The binder covers a mixed surface on D-ribose pyranase from Actinomycetes: a proline-containing loop with exposed backbone, a helix bearing basic side chains, and a phenylalanine near a group of charged residues. None of these binders has been made or assayed, so all structures and binding effects are predictions.

Target sequence: MKKSGILNARLSGALARLGHTDTVVIADCGLPIPHDVEVIDLALVFGVPRFIEVLDAVRDEIVVESVVAAHEAVSTPAGDWLDQRFDDVEHISHAELKERVRDASVVVRSGETTSYANVILQCGVPF

Starting minibinder, 68 residues: SAEVEAIAAYIIENVLTGPDPAEEYDVFVPREDADEFIALFRANGVEALEVRPNPDQPGQVVIRVRAQ

This is the structural model for those sequences.
């Protein structure tokens, strides 16, 4: 039995399969996702779960080497949420971010309705 | 509703500004709002190619979309 952390079995399994340099995307509710990318959809209704709830649960489970978000997020609450959690967020255009989603190992979809609340987490090594 | 319109506008902008107009995307919406989303997509240059159940969230549908 798990001591704590993520209860969702599919999400826990997806995170356990991540290797060095693999990426996880945590997405708002409206991000269009390339058809062939694996999606774990946690969105219950618009607004639930919040982006930050999903982000905090995931980042507690993996070693994060780099963090990428859209320039457009800076003018939204999402930019503040990322800055509060990470020291060194790389910003790219939202168009470039959408391109990188194609290469993600998994997209974890939240119910977040704040536009541009999307982040790419690249996995580091624990050793 | 105003919430559907706002989310649809964000989806439409994302699909239309994609680098490859042939790219197909999955978008995820409440089942009860699906017809409204599809109407907004079609009115704004986004084609709805397929609608299927969302296996993770039974109250939602997955719409496969592409820029027209």
């Amino acid at each position: 039995m798990k001591k704590s952390g993520i209860l969702n079995a599919r999400l826990s399994g997806a995170l356990a399969r991540l290797g060095h340099t693999d990426t996880v995307v945590i997405a708002d509710c409206g991000l269009p996702i390339p058809h062939d990318v694996e999606v774990i959809d946690l969105a219950l209704v618009f607004g639930v779960p919040r982006f930050i709830e999903v982000l905090d649960a995931v980042r507690d489970e993996i070693v994060v080497e780099s963090v990428v978000a859209a320039h457009e997020a800076v003018s939204t609450p999402a930019g503040d949420w990322l800055d509060q959690r990470f020291d060194d967020v790389e910003h790219i255009s939202h168009a470039e971010l959408k391109e990188r989603v194609r290469d993600a190992s998994v997209v974890v979809r939240s119910g977040e309705t704040t536009s541009y609340a999307n982040v790419i987490l690249q996995c580091g090594v624990p050793f | 509703s105003a919430e559907v319109e706002a989310i649809a506008a964000y989806i439409i902008e994302n699909v239309l500004t994609g680098p490859d107009p042939a790219e197909e995307y999955d978008v995820f919406v409440p089942r009860e709002d699906a017809d409204e989303f599809i109407a907004l997509f079609r009115a704004n240059g986004v084609e709805a190619l397929e609608v299927r159940p969302n296996p993770d969230q039974p109250g939602q549908v997955v719409i496969r979309v592409r820029a027209q």

Each mutant is built on the best design so far, the incumbent, and compared with it. Mutations are always in the binder, and the partners they contact are always in the target.

We begin with asparagine in place of Asp56 and valine in place of Gln60. Loop residue Asp56 forms a salt bridge with target Arg10 and a hydrogen bond to the Asp41 backbone; Gln60, on strand 3, hydrogen-bonds to Arg109 and the Ala43 backbone. The modelled interaction gets much weaker. Both replacements only graze the target, so the lost polar bonds are the likely cause.

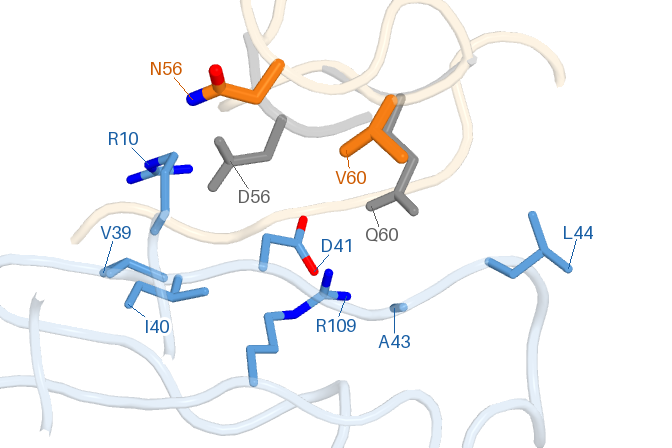
Asn56 and Val60 near target Arg10, Asp41 and Arg109, with old side chains gray, new ones orange and target residues blue. These views use one predicted model apiece and draw its polar contacts as dashes; only those that persist from model to model count as bonds in the text.

The next mutant has aspartate in place of Glu23, glutamate in place of Asp26, leucine in place of Gln57 and aspartate in place of Gln60. The originals bond, respectively, to target Arg102, Ile33 and His35, Asp41 and Ala43, and Ala43 and Arg109. The calculation strongly disfavors the set. Positions 26, 57 and 60 lose hydrogen bonds, and Asp60 probably repels the nearby target Asp41.

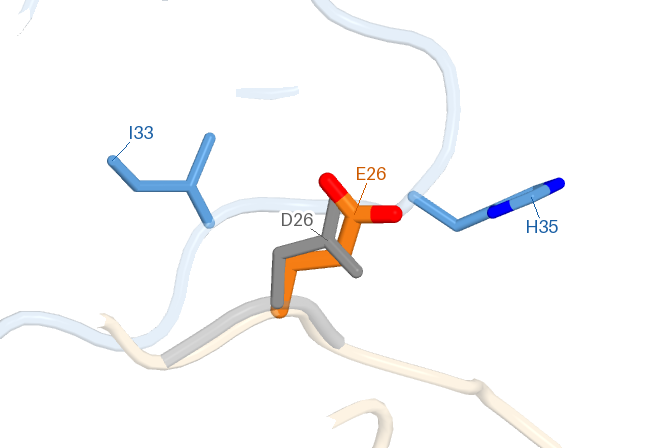
Glutamate in place of Asp26, beside target Ile33 and His35.

Serine in place of Arg64 changes a strand 3 residue that rests against target His35 and hydrogen-bonds to it. This is predicted to be tolerated, without gain, and is not kept. Serine scarcely reaches His35, suggesting that arginine's contact contributes little.

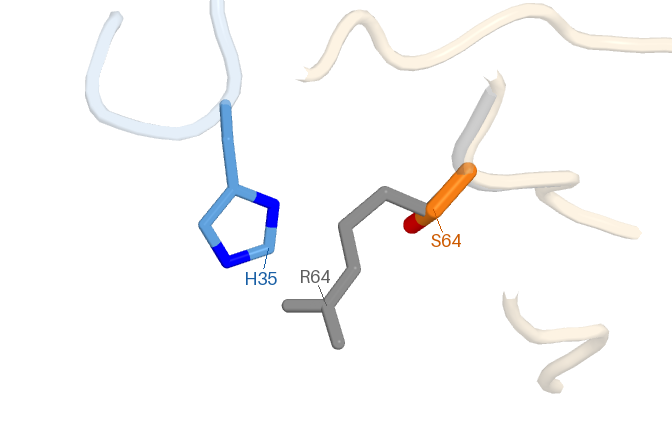
Serine in place of Arg64, beside target His35.

Now take isoleucine in place of Glu13, tyrosine in place of Glu23, glutamine in place of Asp26 and leucine in place of Gln60. Glu13 skims target Lys98 and Tyr116; the others make the bonds described above. The prediction hardly moves, and the incumbent stays. Tyr23 lies against target Pro34 and Arg102, Leu60 meets Ala43, and Gln26 bonds to the backbone of Pro34, His35 and Val37, perhaps offsetting the lost bonds.

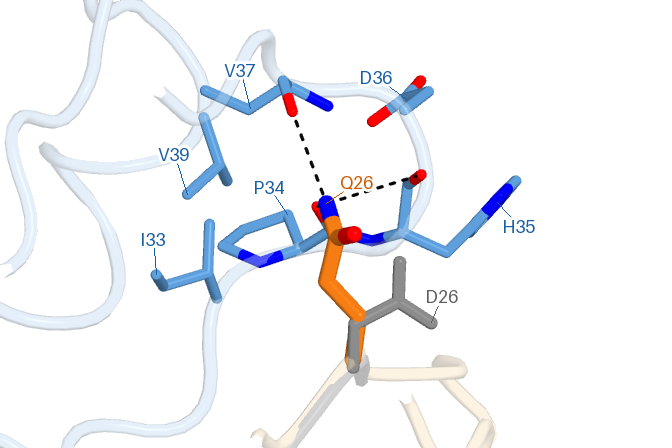
Glutamine in place of Asp26, along target Ile33 to Val37.

On helix 1, tyrosine in place of Asn14 alters a residue that touches target Pro32 and Lys98 and hydrogen-bonds to His94. The mutation is predicted to be advantageous and enters the incumbent. The His94 bond goes, but the ring nestles among target Leu31, Pro32, His94 and Lys98. Burying their nonpolar surfaces probably outweighs a hydrogen bond that water can replace.

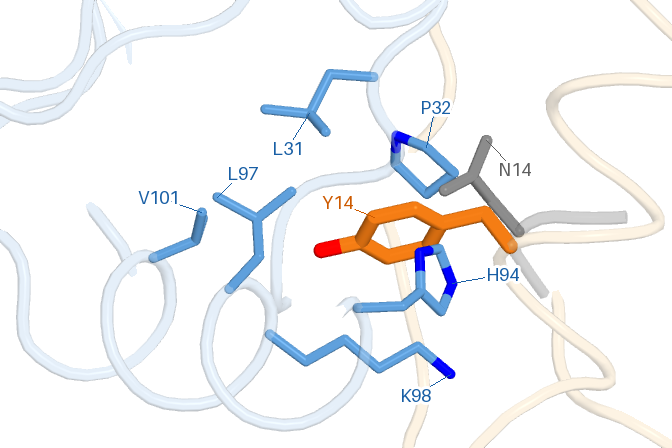
Tyrosine in place of Asn14, among target Leu31, Pro32, His94 and Lys98.

Consider methionine in place of Phe28, glutamate in place of Arg52, asparagine in place of Gln60 and phenylalanine in place of Arg64, all on strands. Phe28 covers target Ile33, Val39 and Arg109, Gln60 bonds to Ala43 and Arg109, and both arginines lie by His35. The calculation is indifferent, and none is retained. Met28 still covers Val39 and Arg109, Asn60 bonds to Asp41 and Ala43, and Phe64 leans on His35, apparently an even trade.

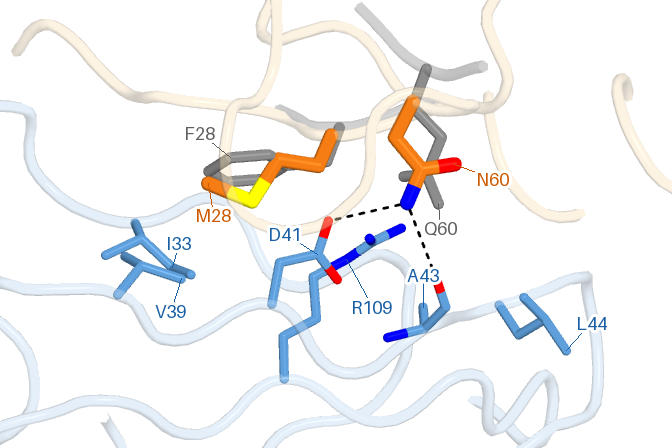
Met28 and Asn60 near target Val39, Asp41, Ala43 and Arg109.

Aspartate in place of Tyr14 comes with glutamate in place of Thr17, a loop residue that, like the tyrosine, contacts target His94 and Lys98. The pair is predicted to be very damaging. Asp14 gains a salt bridge to Lys98 but loses Leu31, and Glu17 only brushes Lys98. Charge pairing seems a poor substitute for the ring's packing.

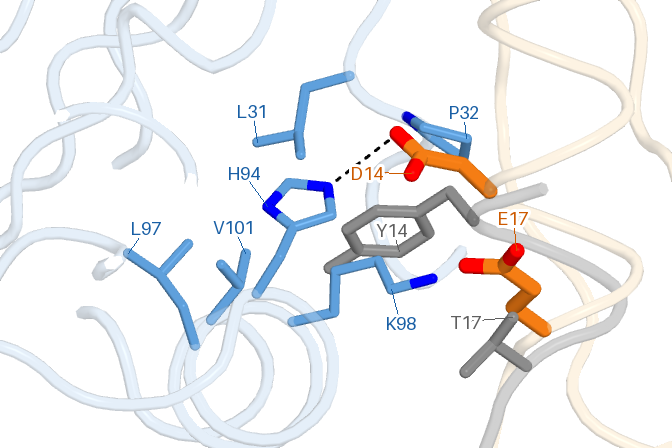
Asp14 and Glu17 near target Pro32, His94 and Lys98.

Another mutant pairs aspartate in place of Tyr14 with asparagine in place of Asp26, whose side chain hydrogen-bonds to target His35. The modelled interaction becomes far weaker. Asn26 preserves the backbone pairing with target Ile33, while Asp14 again misses Leu31. Removal of the ring is the common suspect, though neither mutant isolates it.

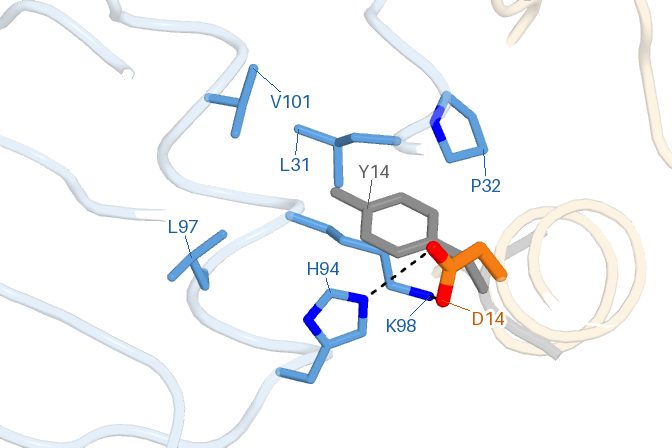
Aspartate in place of Tyr14, near target Leu31, His94 and Lys98.

Next come asparagine in place of Tyr14, aspartate in place of Gly18, glutamine in place of Asp26 and tyrosine in place of Phe28. Gly18 just reaches target Lys98; the others line the target loop from Leu31 to His35. This combination is heavily disfavored by the calculation. Asn14 loses Leu31, Tyr28 loses Ile33, and Asp18 approaches the like charge of Glu99, any of which may contribute.

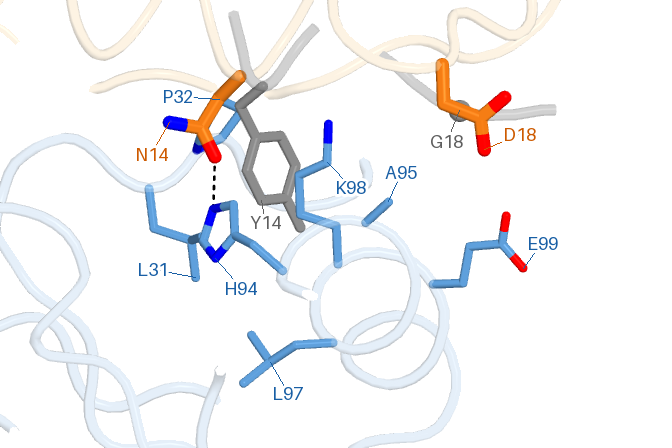
Asn14 and Asp18 near target His94, Lys98 and Glu99.

Now try arginine in place of Ala6, glutamate in place of Thr17, serine in place of Gly18 and aspartate in place of Asn54. Ala6 has no lasting partner, Thr17 and Gly18 adjoin target Lys98, and Asn54 hydrogen-bonds to Asp41. The modelled interaction gets stronger, and all four are carried forward. From helix 1, Arg6 bonds to target Ser115 and the Thr113 backbone, while Glu17 bonds to His94. These gains may outweigh placing Asp54 beside the negative Asp41, but individual credit cannot be assigned.

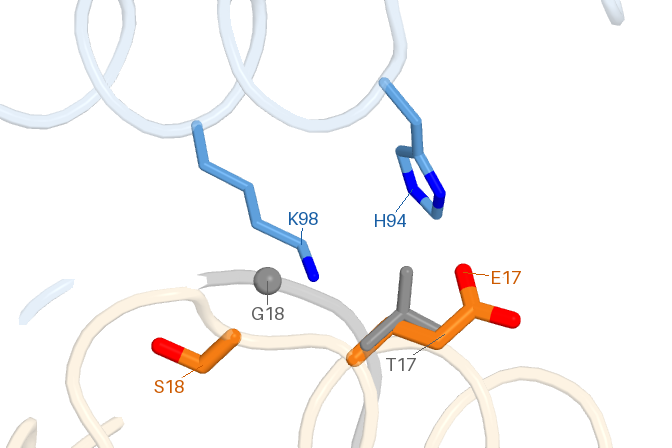
Glu17 and Ser18 beside target His94 and Lys98.

This incumbent receives aspartate in place of Glu17, asparagine in place of Asp26, tyrosine in place of Phe28 and serine in place of Asp54. The old partners include target His94, His35, Ile33 and Asp41, respectively. The change is predicted to be damaging. Each of those contacts fades, which presumably costs more than relieving the repulsion at Asp41 returns.

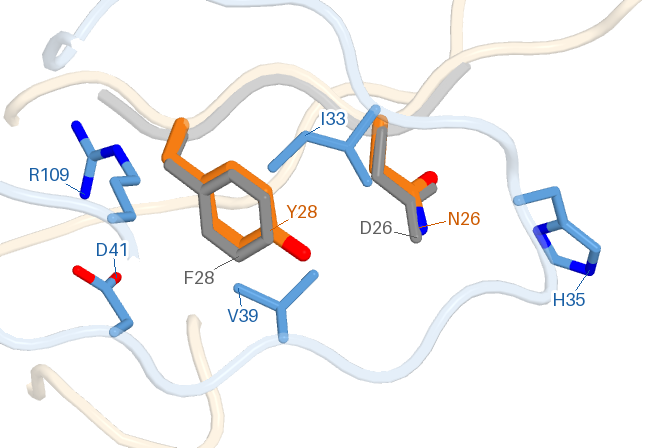
Tyr28 and Asn26 near target Ile33, His35, Val39 and Arg109.

Glutamate in place of Ala22 changes a loop position with no persistent target contact. The computed effect is neutral, and alanine stays. Glutamate finds no partner either, which likely explains the result.

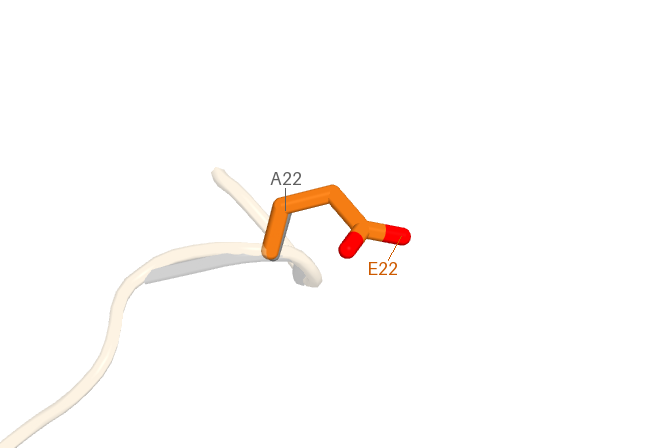
Glutamate in place of Ala22, with no target residue close enough to draw.

Threonine in place of Glu17 accompanies histidine in place of Arg52. Glu17 bonds to target His94 and Lys98, whereas Arg52 merely skims His35. The pair is predicted to be tolerated, leaving the incumbent unchanged. Thr17 bonds to both of glutamate's partners and His52 to nothing, so glutamate itself appears dispensable.

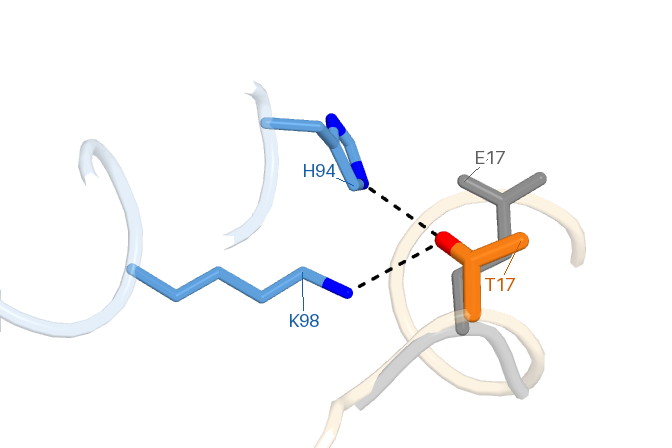
Threonine in place of Glu17, beside target His94 and Lys98.

With methionine in place of Arg6 and isoleucine in place of Asp56, the bonds at stake are to target Thr113 and Ser115, and to Arg10 and Asp41. The modelled interaction weakens sharply. Neither nonpolar side chain can supply those bonds, and both make only glancing contact, so there is probably little packing to compensate.

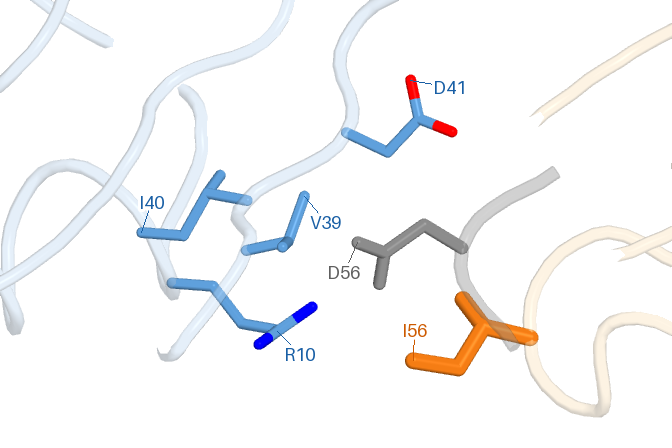
Isoleucine in place of Asp56, near target Arg10 and Asp41.

Take leucine in place of Glu3 with valine in place of Gln60. Glu3, on helix 1, lies against target Phe46, and Gln60 still bonds to Ala43 and Arg109. The calculation favors this mutant, which becomes the incumbent. Leu3 contacts Phe46 and Thr113, while Val60 has no steady partner. Leucine plausibly suits the aromatic surface better than a carboxylate does. Since Val60 is acceptable here, its earlier pairing with Asn56 probably suffered from losing Asp56.

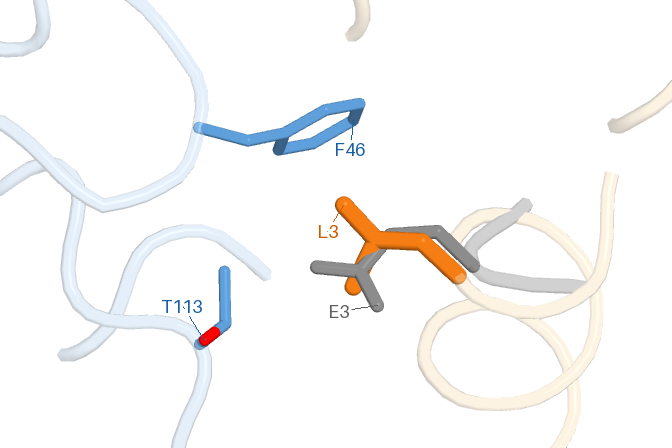
Leucine in place of Glu3, beside target Phe46 and Thr113.

The following mutant carries aspartate in place of Glu13, threonine in place of Glu23, tryptophan in place of Phe28 and leucine in place of Val60. Glu23 pairs with target Arg102, Phe28 covers Val39 and Arg109, and the others make little or no contact. The predicted damage is large. Thr23 reduces a salt bridge to a hydrogen bond, and Trp28 reaches Ile33 but loses the backbone bond to Arg109, possibly through its bulk.

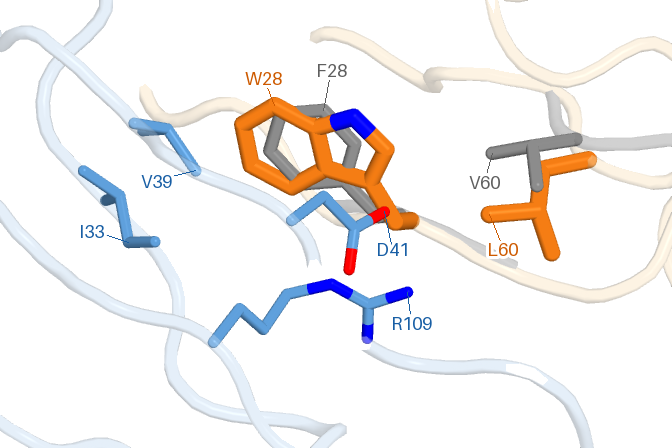
Trp28 and Leu60 near target Ile33, Val39, Asp41 and Arg109.

Serine in place of Tyr14 exchanges a residue that now touches target Leu31, Pro32, His94, Leu97, Lys98 and Tyr116. The modelled interaction gets weaker. Serine hydrogen-bonds to His94 but misses both leucines and Tyr116, supporting the inference that this site rewards packing.

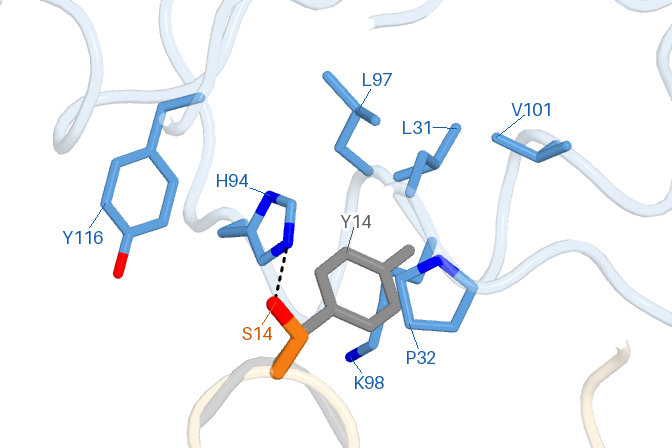
Serine in place of Tyr14, near target Leu31, His94, Leu97 and Tyr116.

Asparagine in place of Val15 alters the neighboring helix position, which sits on target Pro32. It is strongly disfavored by the calculation. The backbone bond to Lys98 survives, but the proline contact disappears, probably because a polar amide poorly matches that hydrocarbon ring.

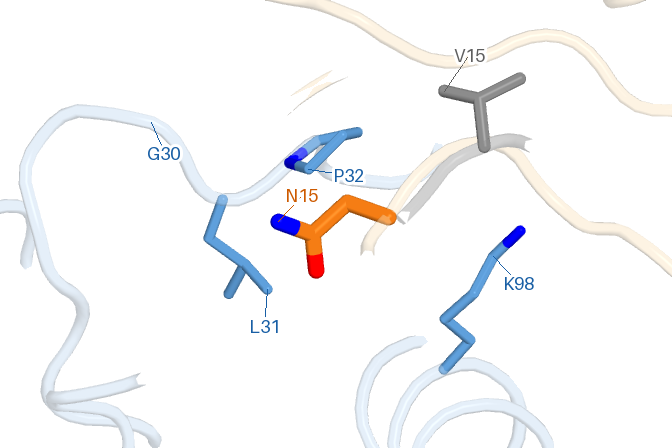
Asparagine in place of Val15, near target Pro32 and Lys98.

Leucine in place of Ile7 reshapes a helix 1 side chain resting on target Phe46. The swap is predicted to be tolerated but is not adopted. Leu7 keeps Phe46 and adds Cys29 and Thr113, while binder Phe37 loses Phe46, so the changes may cancel.

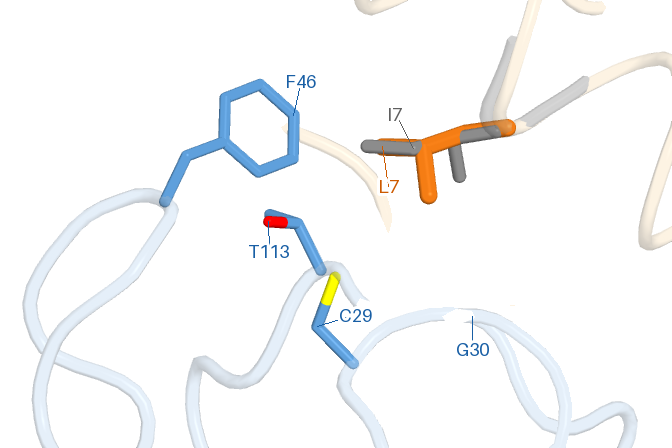
Leucine in place of Ile7, near target Cys29, Phe46 and Thr113.

The best design overall carries Leu3, Arg6, Tyr14, Glu17, Ser18, Asp54 and Val60. Its interface is confidently modelled, and the calculation greatly favors it over the start.

Final sequence: SALVERIAAYIIEYVLESPDPAEEYDVFVPREDADEFIALFRANGVEALEVRPDPDQPGVVVIRVRAQ

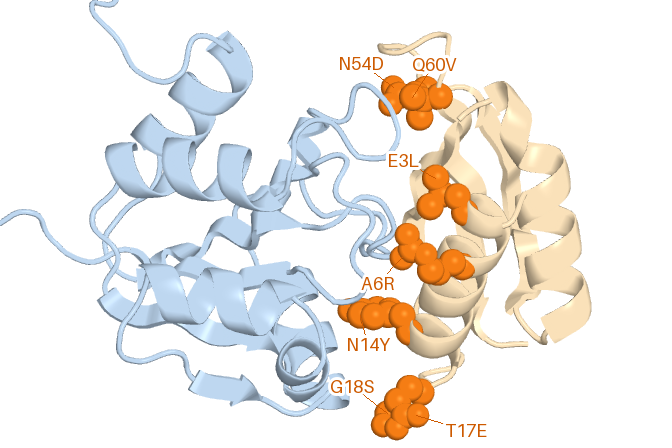
The final complex, with target pale blue, binder pale orange and mutated side chains as orange spheres.

For this target, the predictions favor a binder helix with a largely nonpolar face. The clearest cases are tyrosine at position 14, between the target's loop and helix, and valine at 15, over target Pro32. Aliphatic residues at 3 and 7 suit target Phe46. Binder Tyr10 and Tyr25 also make broad contacts, but their importance is untested.

Around this core, the predictions favor keeping the backbone bonds from binder positions 26 and 28 to target Ile33 and Arg109. Combined mutations suggest, less firmly, arginine at 6 and aspartate at 56, although Asp56 is not a steady contact in the final model. Positions 22 and 64 tolerate the replacements tried. The changes to avoid, by these predictions, are small polar residues at 14 or 15 and, tentatively, tryptophan at 28 or acids at 18 and 60, which face target Glu99 and Asp41.